# Designing a minibinder against a Deinococcus DUF5063 protein

The target was a DUF5063 domain-containing protein from Deinococcus, or possibly one domain of it.

Target sequence: MDQQTAQELMTHIVAPAFELFVERRNASLLELDFALLALSNAVSHFPNISDWPDDAESSLDYAVLSAEISRHWPELGLYDLNTGEGLTDHSSEIGDAIDDLADIALDLGRSLEIAHVNVSGAVSQLRFWYDAHWDDHAADLRKHLTWLLNK

The starting design was a 72-residue minibinder: QELTAAELKARIRAIMSRFMRALQAGDGAAVGVALREFDEIVDYVRKNFRDNPVLDRFIDRVAPIMRRLLNQ

Co-folded model of the target and the binder:
């Protein structure tokens, strides 16, 4: 992937998704669902494994992101991880929609920081963590959003 | 102690970063250190965070990736 294409992905896909997830800016739950799908589709085509970027210290903090997301997305909370629906007495595994978004946002934000010095490394590291970590978070959250939108 | 699931994920991410950089540099000693650190974290999670499906899935996704990269 050339440097111009990588920069365009960071500018047009990653940065807008980060801003939407963290700041919301009047977005609906439907817009969040669409953004998660669009983000996942885009990142799944990012180049796999390339130069691993330097381990630059991040200014991002999960607790800060989680608090901001929780404040902007009051509809999101705990859910039944197996069904995506609201919790019941029979729920055996519990999902956390704020954790889902915060984990994804942390990876997006770190990718944006890295892109300032190594945009190719930023896109491939984001693809790595998508494959290893948050593709499941995105899928689980989208299942829950479907329930929220149709209840 | 006071380690949360989020702090454990962050530690695993840091271990993976050191592992990837060590592989890229051809530094076998540093690869060995990262692998030992990963094994220690996995043991800690299994002992102290039993029945945590989020951490278990994360570890189960990361561990095969490390193994595959070592065999390259």
């Amino acid at each position: 992937m050339d440097q111009q294409t990588a920069q365009e992905l960071m500018t047009h896909i990653v940065a807008p998704a980060f801003e939407l997830f963290v700041e919301r800016r009047n977005a609906s739950l439907l817009e969040l669902d669409f953004a998660l799908l669009a983000l996942s589709n885009a990142v799944s085509h990012f180049p796999n494994i390339s130069d691993w970027p330097d381990d630059a210290e991040s200014s991002l903090d999960y607790a800060v992101l989680s608090a901001e997301i929780s404040r902007h997305w009051p509809e999101l909370g705990l859910y039944d991880l197996n069904t995506g629906e609201g919790l019941t007495d029979h729920s055996s595994e519990i999902g956390d929609a704020i954790d889902d978004l915060a984990d994804i946002a942390l990876d997006l934000g770190r990718s944006l920081e890295i892109a300032h010095v190594n945009v190719s490394g930023a896109v491939s590291q984001l693809r790595f963590w998508y494959d290893a970590h948050w593709d499941d978070h995105a899928a689980d959250l989208r299942k829950h959003l479907t329930w929220l939108l149709n209840k | 102690q006071e380690l949360t699931a989020a702090e454990l994920k962050a530690r695993i991410r840091a271990i993976m970063s050191r592992f990837m950089r060590a592989l890229q540099a051809g530094d076998g000693a540093a690869v060995g250190v990262a692998l030992r650190e990963f094994d220690e974290i996995v043991d800690y999670v299994r002992k102290n965070f039993r029945d945590n499906p989020v951490l278990d899935r994360f570890i189960d996704r990361v561990a095969p990736i490390m193994r595959r990269l070592l065999n390259q």

The site combined a loop, from Ser50 to Asp55, with a helical surface rich in aspartates and aromatic rings. The binder faced it with helices 1 and 3. Nothing here was measured: all structures and effects were computed predictions.

Each candidate was made from the best design so far, called the reference, and compared with it. Residues belong to the binder unless identified as the target's.

## 1. R61Q

The R61Q variant was predicted to lose affinity. Arg61, on helix 3, had formed salt bridges with the target's Asp135 and Asp136. The variant could not be docked reliably, but neutral glutamine presumably suited this acidic patch less well.

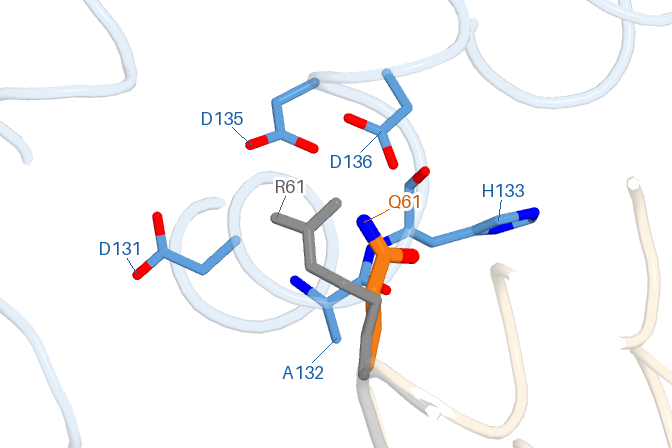
R61Q overlaid on the earlier pose near the target's Asp135 and Asp136, with the old side chain gray, the new one orange and target residues blue. Each close-up shows one of several predicted models, with close polar atoms joined by dashes; the description keeps to bonds found in a majority of the models.

## 2. S17D and R61Q

Introduced together, S17D and R61Q gave a severely compromised predicted affinity. Ser17, on helix 1, had hydrogen-bonded to the target's Trp52. The variant's placement was uncertain, but it fared worse than R61Q alone, suggesting that aspartate was costly in this background.

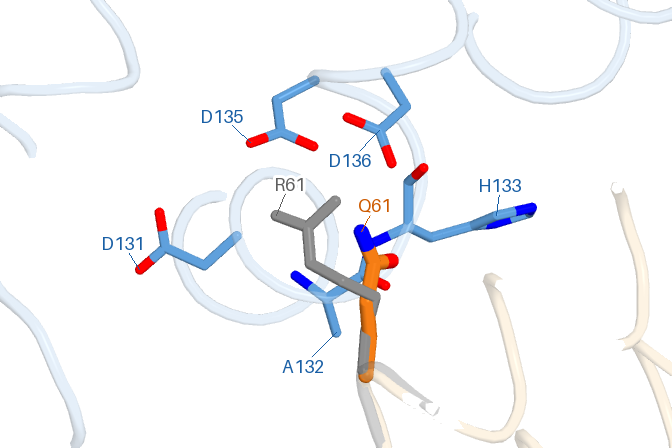
R61Q overlaid on the earlier pose near the target's Asp131, Asp135 and Asp136.

## 3. K9Q and P53L

The binder bearing K9Q and P53L was expected to stick less well than the reference. Lys9, on helix 1, had paired with the target's Asp99 and Asp103, while the binder's Pro53, on helix 3, had no persistent partner. The lost charge was a plausible cause, though no dependable model emerged.

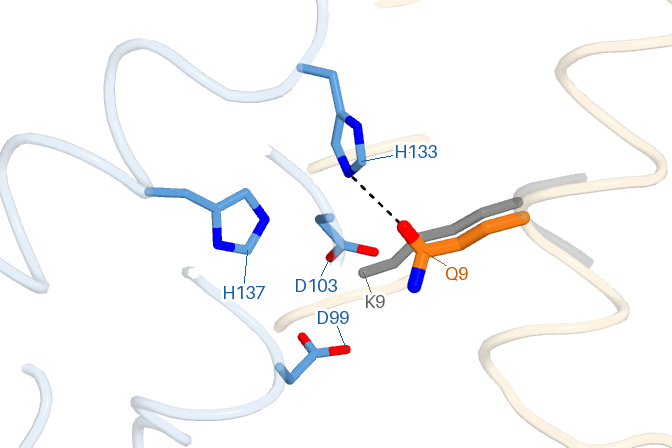
K9Q beside the target's Asp99 and Asp103.

## 4. A6R and M16I

Predicted affinity after A6R and M16I stood above that of the reference. On helix 1, Arg6 kept alanine's contact with the target's Tyr62 and added salt bridges to target Asp99 and Asp103. Lys9 gave up target Asp99 and hydrogen-bonded to target His133. Ile16, like methionine, lay against the target's Phe128 and Trp129. Either added charge or altered packing could have helped, and the pair became the reference.

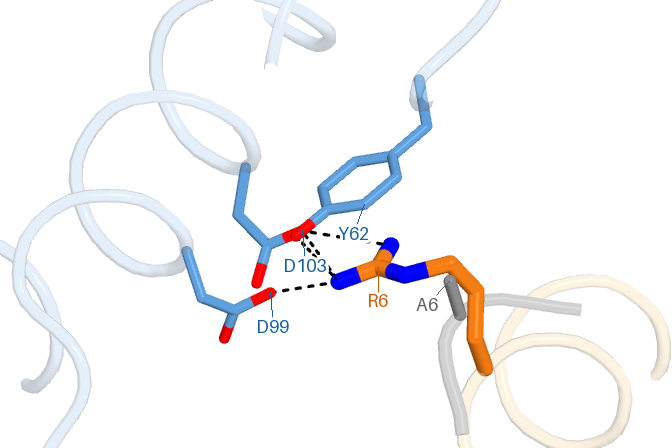
A6R beside the target's Tyr62, Asp99 and Asp103.

## 5. V62R

Following V62R, the modelled complex was far less stable. Val62, on helix 3, had only grazed the target's Ala132. No trustworthy arrangement was found for the variant, but a long, charged side chain may not have fitted there.

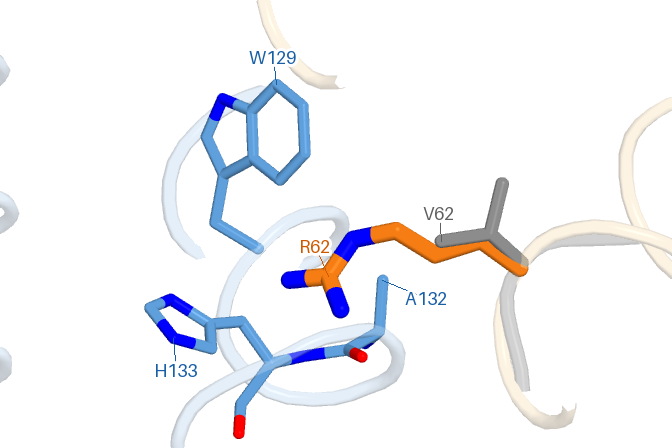
V62R overlaid on the earlier pose near the target's Trp129, Ala132 and His133.

## 6. K9Y and F58L

For K9Y with F58L, the prediction was weaker binding. Tyr9 kept a hydrogen bond to the target's His133 but lost the salt bridge to target Asp103. On helix 3, Phe58 had nestled against the target's Trp129, Ala132 and His133, whereas leucine merely brushed the last two. Both charge pairing and packing had diminished.

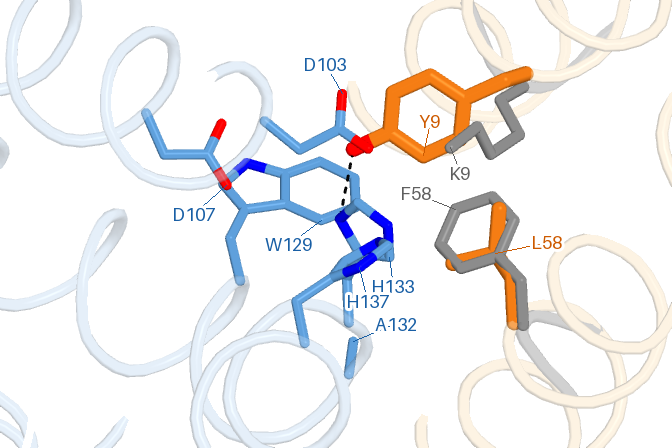
K9Y and F58L near the target's Asp103, Trp129, Ala132 and His133.

## 7. R13Y and S17D

The variant with R13Y and S17D gained predicted affinity. On helix 1, Arg13 had paired with the target's Asp107 but sat near the like-charged target Arg110. Tyrosine removed that likely repulsion, hydrogen-bonded to target Asp107 and His133, and rested against both and target Trp129. Asp17 hydrogen-bonded to the target's Trp52, despite lying near target Asp55. Meanwhile, Arg6 lost its salt bridges and Lys9 regained target Asp99.

Tyrosine seemed the likelier contributor, given candidate 2, but was not tested alone. Both replacements were carried forward.

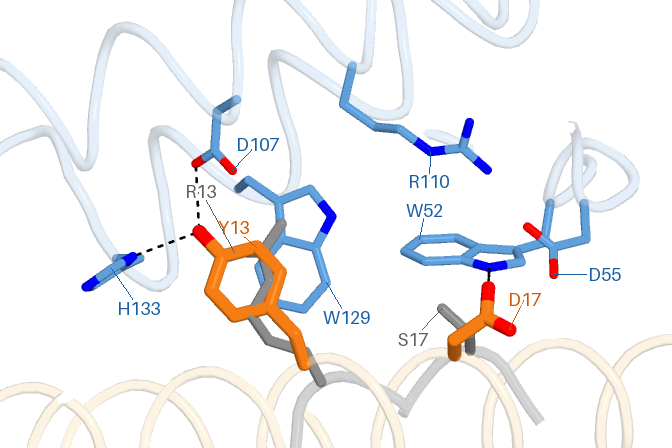
R13Y and S17D near the target's Trp52, Asp55, Asp107, Arg110, Trp129 and His133.

## 8. R61K

Introduced into the binder, R61K improved the computed affinity and was retained. Like arginine, lysine paired with the target's Asp135 and Asp136, lay against target Ala132 and hydrogen-bonded to the backbone of target Asp131. These unchanged contacts did not explain the gain, although the contrast with glutamine suggested that positive charge mattered here.

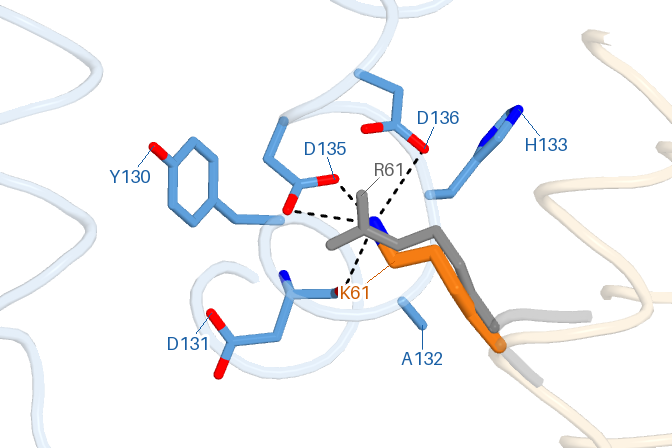
R61K beside the target's Asp131, Ala132, Asp135 and Asp136.

## 9. R21H and V54Q

The binder bearing R21H and V54Q was predicted to stick about as well as the reference, which stayed in place. On helix 1, His21 kept arginine's contacts with the target's Trp52 and Pro53 but lost the salt bridge to target Asp54. On helix 3, Gln54 still touched the target's Leu81 and added hydrogen bonds to target Asp100 and Asp140. Loss and gain may have cancelled.

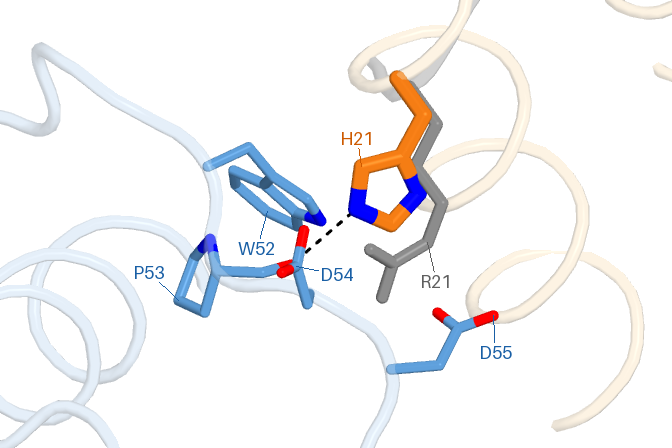
R21H beside the target's Trp52, Pro53 and Asp54.

## 10. Y13R and Q24N

Computed affinity after Y13R and Q24N fell far below that of the reference. Arg13 restored the salt bridge to the target's Asp107, but also the proximity to target Arg110. Gln24, on helix 1, had lain against the target's Asp51 and Trp52 and hydrogen-bonded to the latter's backbone. The shorter asparagine scarcely reached that tryptophan, so both replacements were suspect.

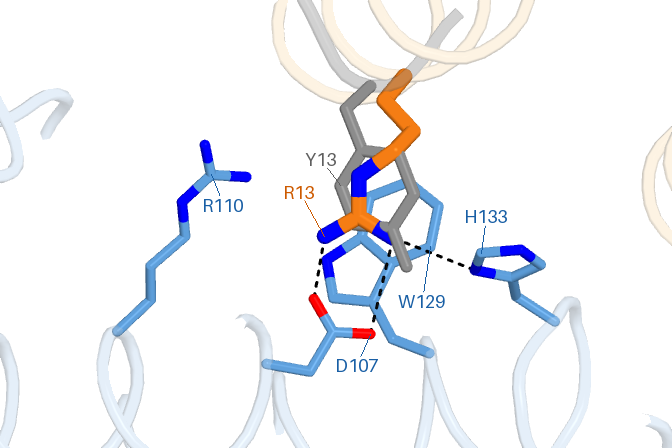
Y13R beside the target's Asp107, Arg110, Trp129 and His133.

## 11. D17W and R21N

Following D17W and R21N, the complex was predicted to be much less stable. Trp17 spread across the target's loop and reached target Arg110 and Trp129, but lost aspartate's hydrogen bond to target Trp52. Asn21 only skimmed the loop, forfeiting arginine's salt bridge and backbone hydrogen bond. Broader contact evidently did not guarantee a better fit.

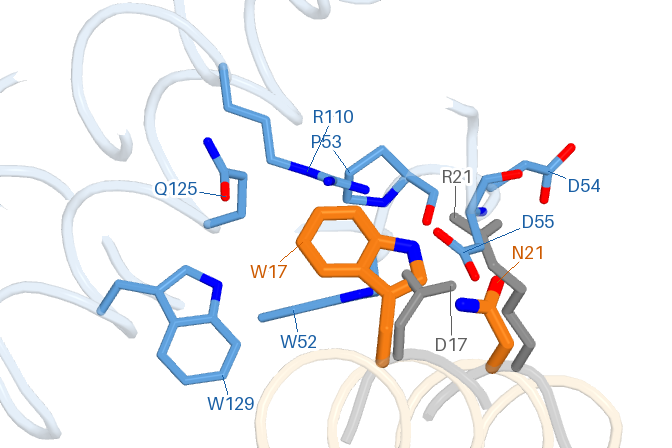
D17W and R21N near the target's Trp52, Asp54, Arg110 and Trp129.

## 12. R21E and F58I

For R21E with F58I, much weaker binding was expected. Glu21 brought negative charge to an acidic loop, exchanging arginine's contacts for a hydrogen bond to the backbone of target Asp55. Ile58 kept the target's His133 but lost target Trp129 and Ala132. Poorer charge matching and reduced packing could both have contributed.

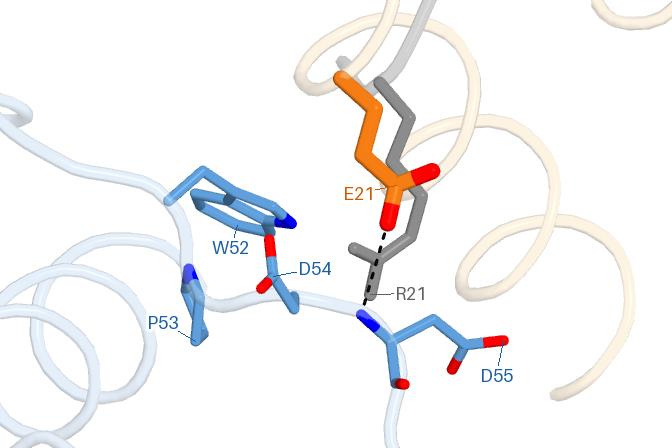
R21E beside the target's Trp52, Asp54 and Asp55.

## 13. I16M and R21P

The variant with I16M and R21P roughly kept its predicted affinity, and the reference stood. Met16 retained the target's Phe128 and Trp129 but lost target Trp52. Pro21 touched only that Trp52, while Asp17 gained a salt bridge to target Arg110, perhaps in compensation. As in candidate 9, the salt bridge from Arg21 appeared dispensable.

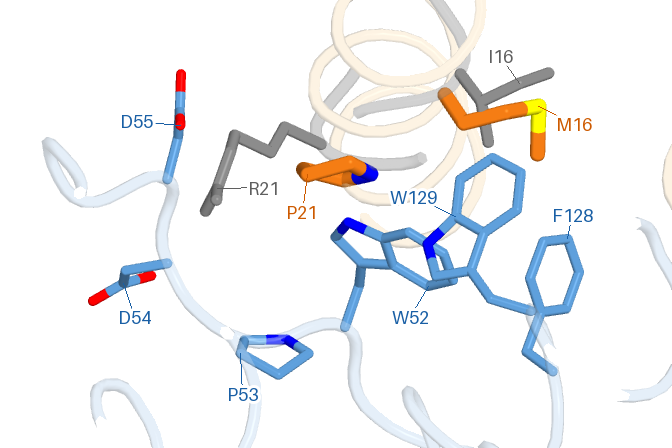
I16M and R21P near the target's Trp52, Asp54, Phe128 and Trp129.

## 14. I16A and V54A

Together, I16A and V54A sharply compromised the modelled affinity. Ala16 still met the target's Phe128 and Trp129 but not target Trp52, and Ala54 lost target Leu81. Since Met16 had also lacked that tryptophan contact, reduced nonpolar bulk at one or both positions seemed the better explanation.

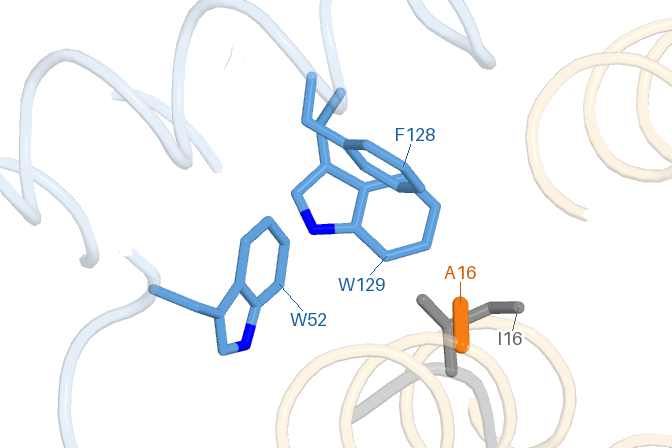
I16A beside the target's Trp52, Phe128 and Trp129.

## 15. Q24M and I65E

The binder bearing Q24M and I65E was predicted to stick far less well than the reference. Methionine could not supply glutamine's hydrogen bond to the backbone of target Trp52. On helix 3, Ile65 had covered the target's Phe128 and Ala132. Glutamate kept only the phenylalanine contact, placing a charge against a nonpolar surface, probably at a cost.

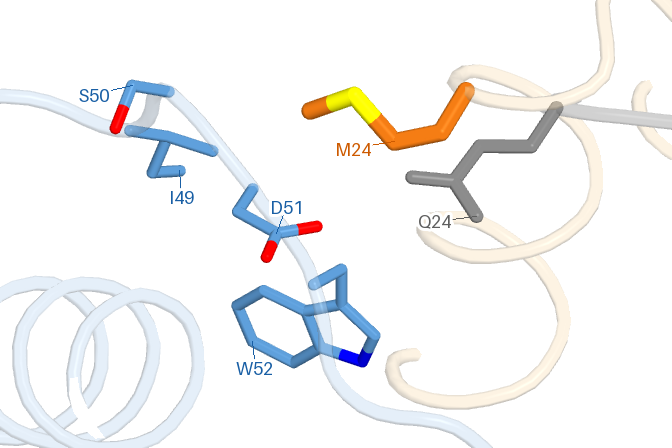
Q24M beside the target's Ile49, Asp51 and Trp52.

## 16. R57K and F58S

Expected affinity after R57K and F58S lay far below that of the reference. Arg57, on helix 3, had paired with the target's Asp136 and Asp140. Lysine preserved the charge, whereas serine removed the ring of Phe58. That made serine the likelier cause, though the variant's position on the target remained unresolved.

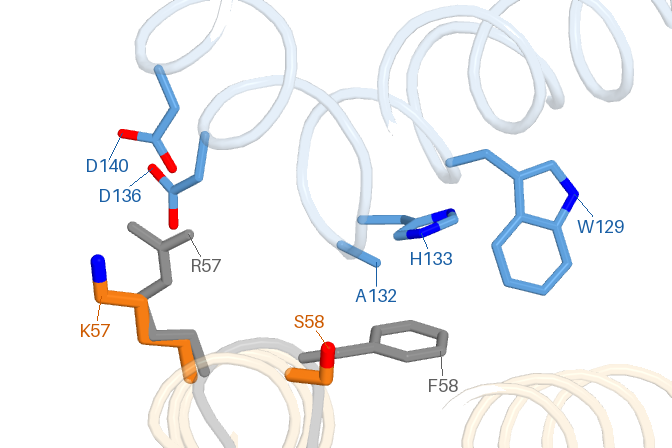
R57K and F58S near the target's Trp129, His133, Asp136 and Asp140.

## 17. I12V

Following I12V, the modelled complex was about equally stable, and the reference was kept. Ile12, on helix 1, had no lasting target contact, and valine only grazed the target's Trp129. This small, peripheral change apparently mattered little.

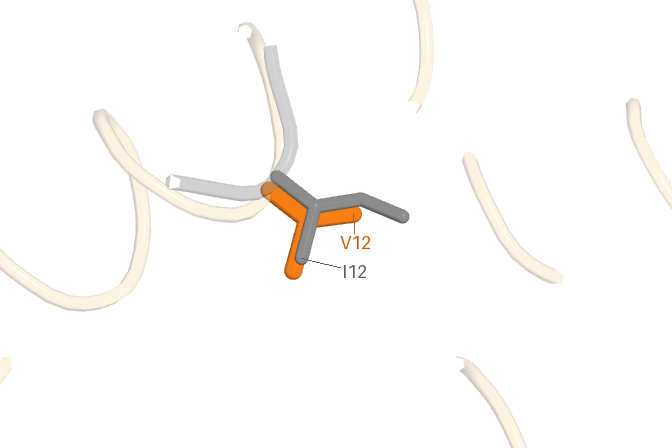
I12V, with no target residue close enough to be drawn.

## 18. Y13R and Q24K

For Y13R with Q24K, the prediction was much weaker binding. Lys24 kept the hydrogen bond to the backbone of target Trp52 and gained a salt bridge to target Asp51, but lost glutamine's packing. Arg13 paired with target Asp107 yet lost tyrosine's contacts with target His133. Together with candidate 10, this pointed to tyrosine's value, although position 24 had changed both times.

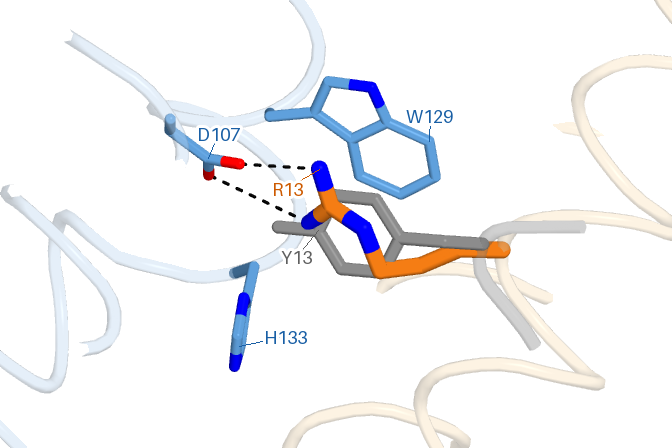
Y13R beside the target's Asp107, Trp129 and His133.

## The final design and what the target favored

The best design was candidate 8, carrying A6R, R13Y, M16I, S17D and R61K. It had a confidently modelled interface and was predicted to bind far better than the starting design.

Final sequence: QELTARELKARIYAIIDRFMRALQAGDGAAVGVALREFDEIVDYVRKNFRDNPVLDRFIDKVAPIMRRLLNQ

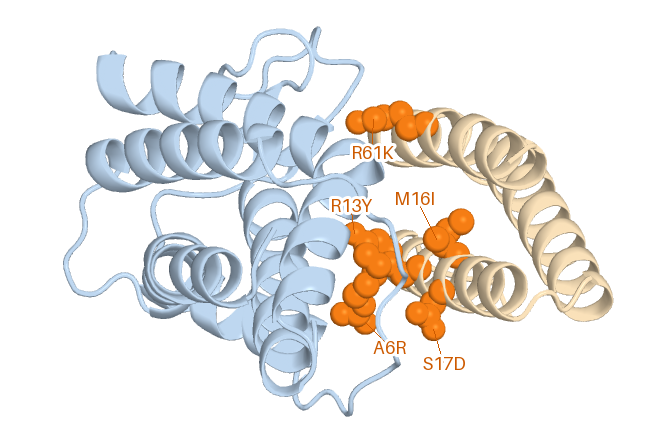
The final complex, with the target pale blue, the binder pale orange and side chains that differ from the start shown as orange spheres.

The predictions favored a nonpolar center over the target's Trp52, Phe128, Trp129 and Ala132, supplied by isoleucine or methionine at 16, Met20, Phe58 and Ile65. Tyr13 added a ring and hydrogen bonds beside the target's Asp107 and His133. Around this center, they favored positive charges facing target aspartates: Lys9, Arg57 and position 61, where lysine outdid arginine. At the target's loop, Gln24 combined packing with a backbone hydrogen bond, while position 21 was more permissive.

Because most replacements came in pairs, the clearest warnings were against neutral glutamine at 61 and arginine at 62. More tentatively, the predictions disfavored removing the charge at 9, losing the rings at 13 or 58, shrinking 16 and 54, replacing Gln24, putting tryptophan at 17, and placing acids at 21 or 65.